# Tuning a nanobody against a MazF-like toxin

The target is a PemK-like, MazF-like toxin of a type II toxin-antitoxin system from Sinimarinibacterium.

Target sequence: MSAAPAPFPKPAAADVVLCRFPTDLVRPAPGIKDRPAIILKVLDPAPGDASQAFRVVVCYGTSNRARLYPHEFEITRHDHPDEYARAGLSSDTKFSLRQLVTLPYTDEWFALPRHPLFGQTPKLGELHPQSMPRLTTAYRHSGR

Starting nanobody, numbered sequentially along the chain: EVQLVESGGGLVQAGGSLRLSCVASGIDIANSRMAWYRQPPGNERDWVATIKDGKIEYADSVKGRFTVSRDNAKNTLYLQMNSLEPEDTATYYCWDLRDIIWGQGTLVTVSS

The predicted pose of the binder on its target:
């Protein structure tokens, strides 16, 4: 008896969520590490999808900040304290606007935060409006 | 396709008032997360205010002087700017988070 992946309630653009971001975007499978990710766009469920899950276009975050490329932007505790707190980050993070993926918003692809203070969805927080200019600049450099 | 057109900018003396408009098409402004930003000359864009789910949040620098409102029948978002100061000089932008593309903006110049 196998159940379809369980969908989460509809999220919003600019939500910061905990994602099993795939390492191979050609044949994607849920990633080994949970990463913060930004929802850029919310799409209606695919026709015929038994889970009826919304789909989300996401970009991933990483704490590996050895270099910052033009298609990337950072949120750090020291330089962006209000942005960091509102996003629910636990470490200084950069986000890439070049590696975008569309994923079903289900428990297969998204994880619950470990502390119960985050609730029962993958949501860590949301982008502060002050993060948006840097995000859009990074997006313009992403090859779009 | 979503379009946001800002208007109402111009030259105003310090202490004056100005009302900016953002006319939306392709979305229902009543059910959208909307925001105002501004870009002072030679500087990066700064957040001004957001309206989401009937709640309005302001940046500290404009709180008490600027007011966001909307007219759902005209699908229009407003920014009422009072007690204007030269530091408010900027190009003002309206934004819908559903689409990550900026519009043209409307220039506000505050002279002393």
């Amino acid at each position: 008896m196998s159940a379809a992946p369980a969908p989460f309630p509809k999220p919003a653009a600019a939500d910061v969520v905990l994602c099993r971001f795939p390492t191979d975007l050609v044949r994607p499978a849920p990633g080994i590490k949970d990463r913060p990710a930004i929802i850029l766009k919310v799409l209606d469920p695919a026709p015929g999808d038994a889970s009826q899950a919304f789909r989300v276009v996401v970009c991933y975050g990483t704490s590996n900040r050895a270099r910052l490329y033009p298609h990337e932007f950072e949120i750090t505790r020291h330089d962006h304290p209000d942005e960091y707190a509102r996003a629910g980050l636990s470490s200084d993070t950069k986000f890439s606007l070049r590696q975008l993926v569309t994923l079903p918003y289900t428990d297969e692809w998204f994880a619950l935060p470990r502390h119960p203070l985050f609730g029962q969805t993958p949501k860590l927080g949301e982008l502060h409006p002050q993060s948006m200019p840097r995000l859009t600049t990074a997006y313009r450099h992403s090859g779009r | 396709e979503v379009q946001l057109v800002e208007s109402g900018g111009g030259l105003v003396q310090a202490g004056g008032s100005l009302r900016l408009s953002c006319v939306a098409s392709g979305i229902d402004i009543a059910n959208s997360r909307m925001a105002w930003y501004r870009q002072p000359p030679g500087n990066e864009r700064d957040w001004v205010a957001t309206i989401k789910d009937g709640k309005i949040e302001y940046a500290d620098s404009v709180k008490g002087r600027f007011t966001v409102s909307r007219d759902n029948a005209k699908n229009t978002l407003y920014l009422q700017m009072n007690s204007l100061e030269p530091e408010d000089t900027a190009t003002y932008y309206c934004w819908d988070l559903r689409d990550i593309i900026w519009g043209q903006g409307t220039l506000v110049t505050v002279s002393s």

All structures and binding effects here come from computation, and none has been measured.

## 1. What does histidine do at binder position 57?

Changing E to H at position 57 makes the modelled interaction much weaker. E57, in CDR2, forms a salt bridge with R86 on a target helix. Histidine cannot supply that negative charge, which may be why the variant finds no reliable placement.

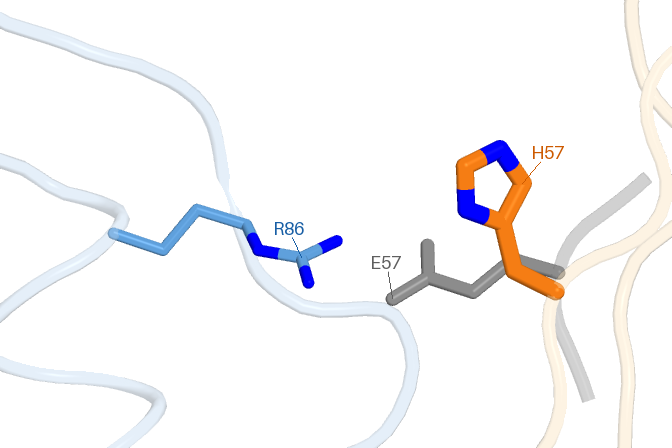
E to H at position 57 near target R86, with the old side chain gray, the new one orange and the target blue. Only one of the repeated predictions is pictured each time, with dashes for its possible hydrogen bonds; the text counts only contacts that most of the models share.

## 2. How do valine and tyrosine fare in CDR2?

With T to V at position 50 and E to Y at position 57, the design falls far behind in the prediction. T50 only grazes target P129, while E57 again gives up its charge pairing with R86. The binding mode becomes uncertain. Position 57 is the likelier cause, given design 1.

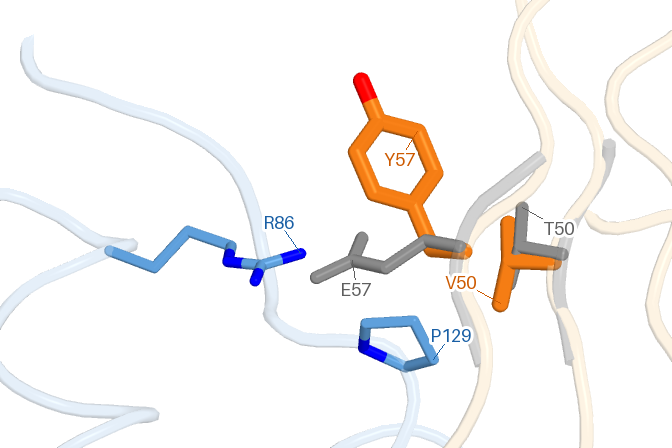
T to V at position 50 and E to Y at position 57, overlaid on the earlier pose with target R86 and P129.

## 3. What about positions 30 and 55?

Combining A to S at position 30 (CDR1) with K to R at position 55 (CDR2) gives a far better predicted binder, which becomes the current lead. Neither position steadily touches the target, before or after. The gains lie in CDR3: W95 hydrogen-bonds to target T136, L97 meets A13, and I100 reaches L135. The effect seems indirect, and neither substitution can be credited alone.

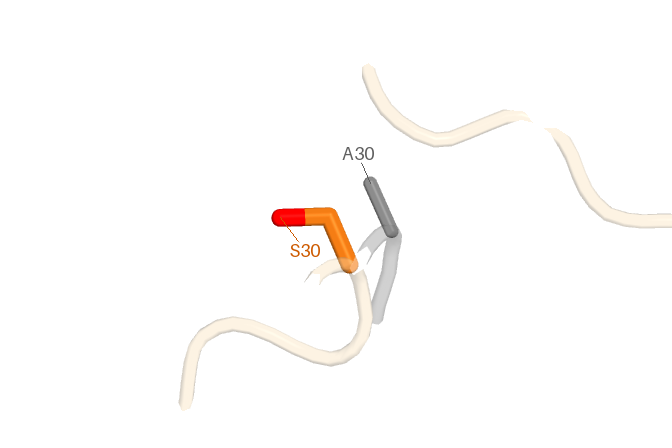
A to S at position 30, with the old binder overlaid on the new pose and no target residue close enough to draw.

## 4. Does side-chain length matter at position 57?

Going from E to D at position 57 leaves the modelled interaction much weaker than the current lead's. Aspartate keeps the charge but is one carbon shorter, and no dependable pose emerges. Reaching target R86 probably takes glutamate's length.

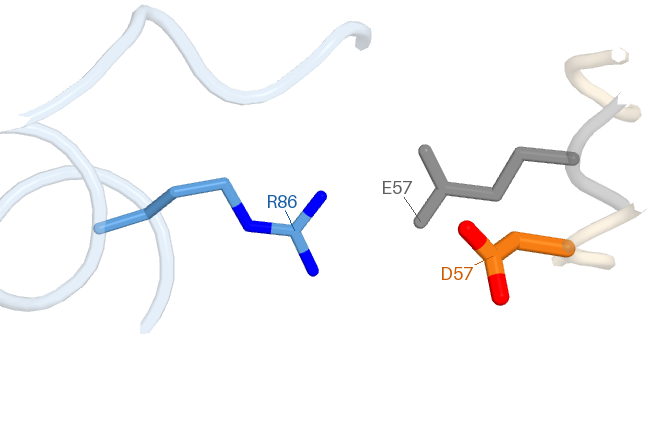
E to D at position 57, beside target R86.

## 5. What happens with glycine in CDR1 and isoleucine in CDR3?

R to G at position 33, paired with L to I at position 97, yields a far poorer predicted binder. In the current lead, R33 hydrogen-bonds to the backbone of target A13 and L97 rests against that same residue. Neither replacement keeps steady contact, and the W95 bond to T136 and I100 contact with L135 also vanish. Either substitution could be responsible.

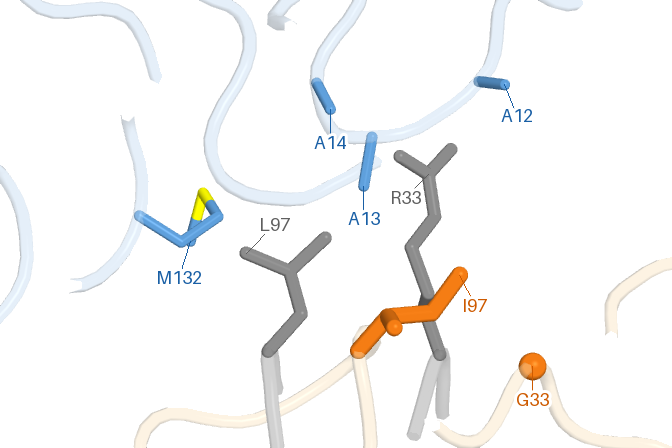
R to G at position 33 and L to I at position 97, with target A12, A13, A14 and M132.

## 6. What does reversing the charge at position 33 do?

The design with R to E at position 33 comes out far behind in the prediction. Glutamate cannot donate a hydrogen bond as arginine does, and the link to target A13 disappears. So do all the CDR3 contacts gained in design 3, suggesting that R33 helps seat that loop.

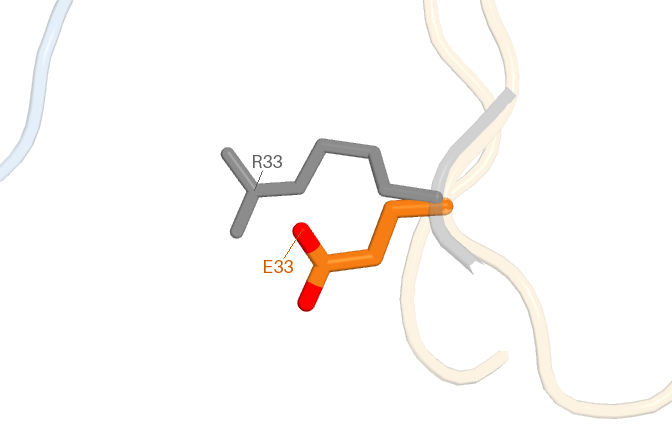
R to E at position 33, with the old binder overlaid on the new pose and no target residue near enough to show.

## 7. How does an aromatic ring compare with lysine at position 52?

Swap K to F at position 52, and the modelled interaction gets stronger. This CDR2 residue trades a salt bridge with target E126 for nonpolar contact with A12, in a loop. An exposed salt bridge competes with water, so covering a small hydrophobic patch may be worth more. F52 joins the current lead.

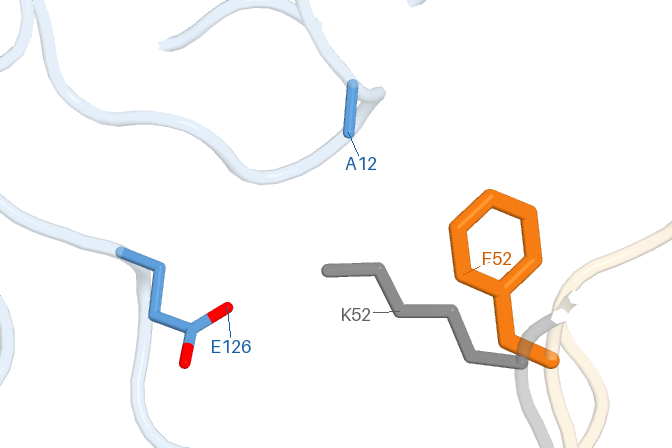
K to F at position 52, with target A12 and E126.

## 8. Does branching matter at position 56?

Substituting I to L at position 56 leaves predicted binding about level. Neither isomer makes lasting contact with the target from this CDR2 site, so the current lead keeps I56.

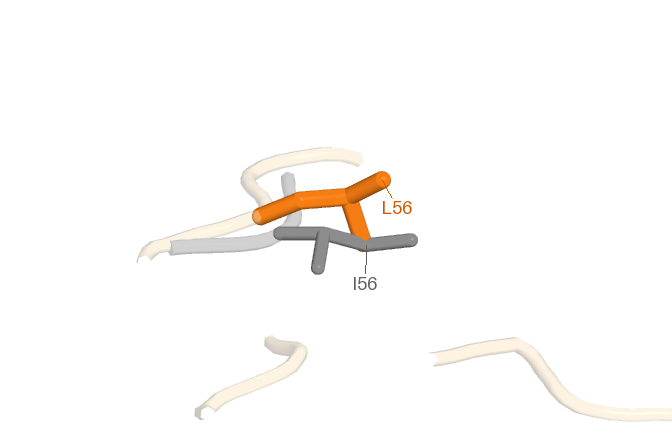
I to L at position 56, with no target residue within drawing range.

## 9. How does a nonpolar residue fare at position 55?

After R to I at position 55, the modelled interaction is much weaker. R55 sits near the similarly charged target R86, so removing it might look helpful, and I55 makes no steady contact. The contacts do not explain this result.

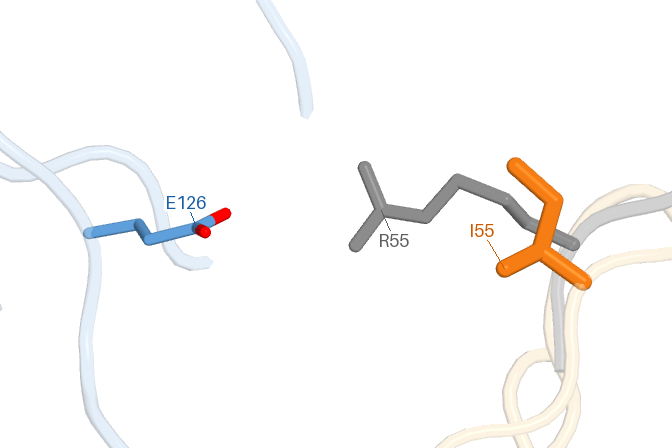
R to I at position 55, shown with target E126.

## 10. What follows from exchanging polar and nonpolar sites in CDR3?

R to I at position 98 and I to T at position 100 together make a far poorer predicted binder, with no trustworthy pose. R98 only brushes target K41, whereas I100 lies against L135, T136 and Y139 on a helix. Putting a smaller, polar threonine on that surface is the more plausible culprit, though it is not tested alone.

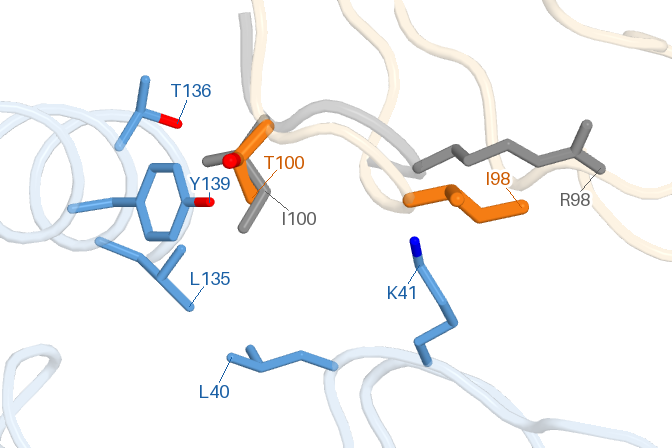
R to I at position 98 and I to T at position 100, with target L40, K41, L135, T136 and Y139.

## 11. What do methionine and glutamate do in CDR3?

With L to M at position 97 and R to E at position 98, the design comes out ahead in the prediction and becomes the current lead. Where leucine meets only target A13, the longer, flexible methionine also reaches A14, L40 and M132. E98 has the opposite charge to target K41 but, like R98, hardly touches it. The added packing is a plausible explanation, although the two effects cannot be separated.

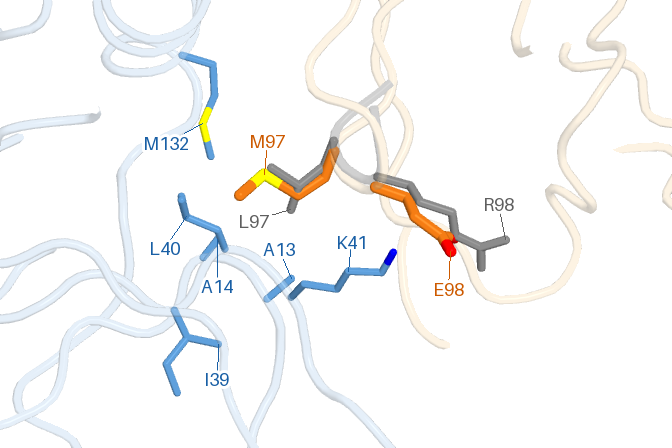
L to M at position 97 and R to E at position 98, among target A13, A14, I39, L40, K41 and M132.

## 12. How does resizing two hydrophobic residues play out?

The modelled interaction gets much weaker with F to W at position 52 and M to V at position 97. W52 contacts target A14 and P129 instead of A12, while the short valine merely skims A13, A14 and M132. Binder R33 gains a salt bridge with target D15 but nears the positive K123, T50 settles against P129, and W95 loses its bond to T136. Thinner packing at 97 and a shifted fit may both contribute.

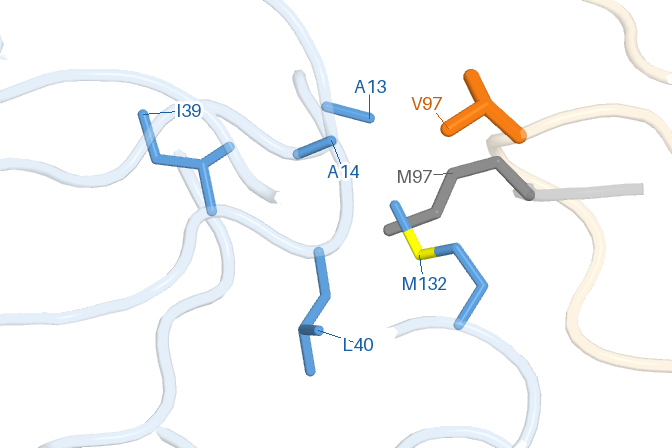
M to V at position 97, with target A13, A14, I39, L40 and M132.

## 13. What does the side chain at position 50 contribute?

T to G at position 50 makes little difference to the prediction, so the current lead keeps T50. Threonine's faint contact with target P129 goes, and F52 moves from A12 onto P129. Binder Y37 and W47 lose packing on M132 and Q130, respectively, and E57 nears the negative E126. These shifts apparently balance out.

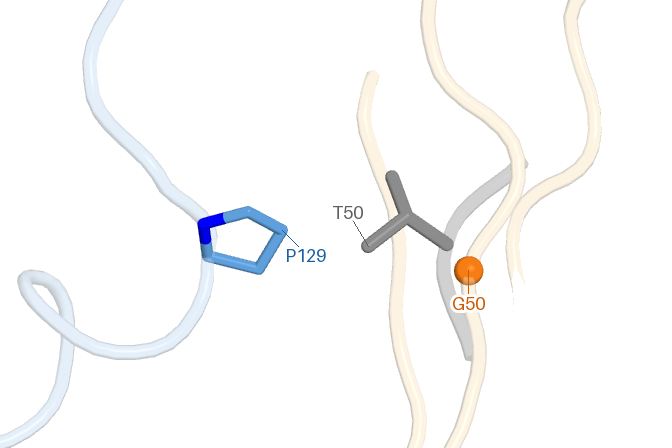
T to G at position 50, next to target P129.

## 14. How does isoleucine behave at position 33?

Changing R to I at position 33 produces a much poorer predicted binder, whose placement is unresolved. Isoleucine's side chain cannot hydrogen-bond to the backbone of target A13. As with glycine and glutamate, the missing donor may be the problem.

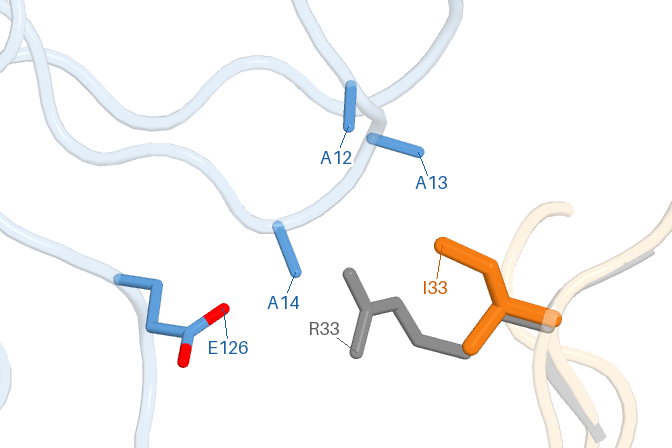
R to I at position 33, overlaid on the earlier pose with target A12, A13, A14 and E126.

## 15. What does lysine do at positions 33 and 57?

R to K at position 33 plus E to K at position 57 comes out behind in the prediction. K33 preserves the bond to target A13, but K57 gives up the R86 salt bridge and only grazes E126. Binder W47 loses packing on H128 and Q130, and F52 leaves A12. Position 57 is the likelier source, yet this drop is milder than its earlier ones, so the salt bridge is probably not the whole story.

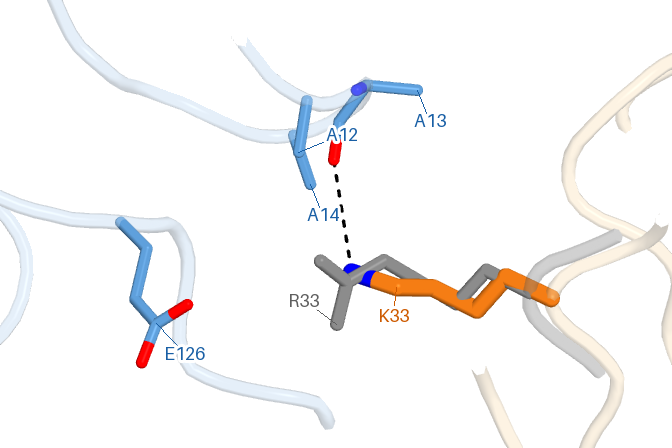
R to K at position 33, with target A12, A13, A14 and E126.

## Which design comes out on top?

Design 11 is the best overall and a far better predicted binder than the start. It carries S30, F52, R55, M97 and E98, and its modelled interface is confident.

Final sequence: EVQLVESGGGLVQAGGSLRLSCVASGIDISNSRMAWYRQPPGNERDWVATIFDGRIEYADSVKGRFTVSRDNAKNTLYLQMNSLEPEDTATYYCWDMEDIIWGQGTLVTVSS

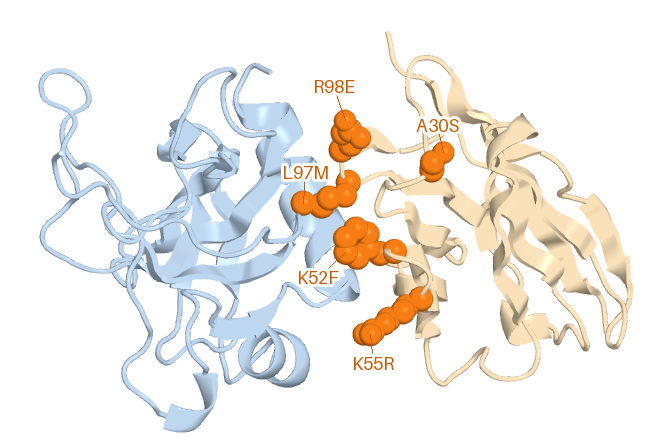
The final complex, with the target pale blue, the binder pale orange and side chains that differ from the start as orange spheres.

## What does this target want from a binder?

The predictions favor broad, mostly hydrophobic coverage of the target from H128 to Y139. Binder framework residues Y37, R45, W47 and W102 provide much of it, though none is varied here. In CDR3, W95 packs against target M132 and hydrogen-bonds to T136, while I100 covers L135, T136 and Y139.

Beside that surface, the favored design has a long, flexible nonpolar side chain at binder position 97, reaching target A13, A14, L40 and M132, and phenylalanine at 52 against A12. Its polar anchors are a long hydrogen-bond donor at 33, for the A13 backbone, and glutamate at 57, for R86.

The predictions argue against losing the donor at 33, replacing E57 even with aspartate, or putting isoleucine at 55. On the evidence of paired substitutions only, they also discourage β-branched residues at 97 and threonine at 100. Positions 50 and 56 appear more forgiving.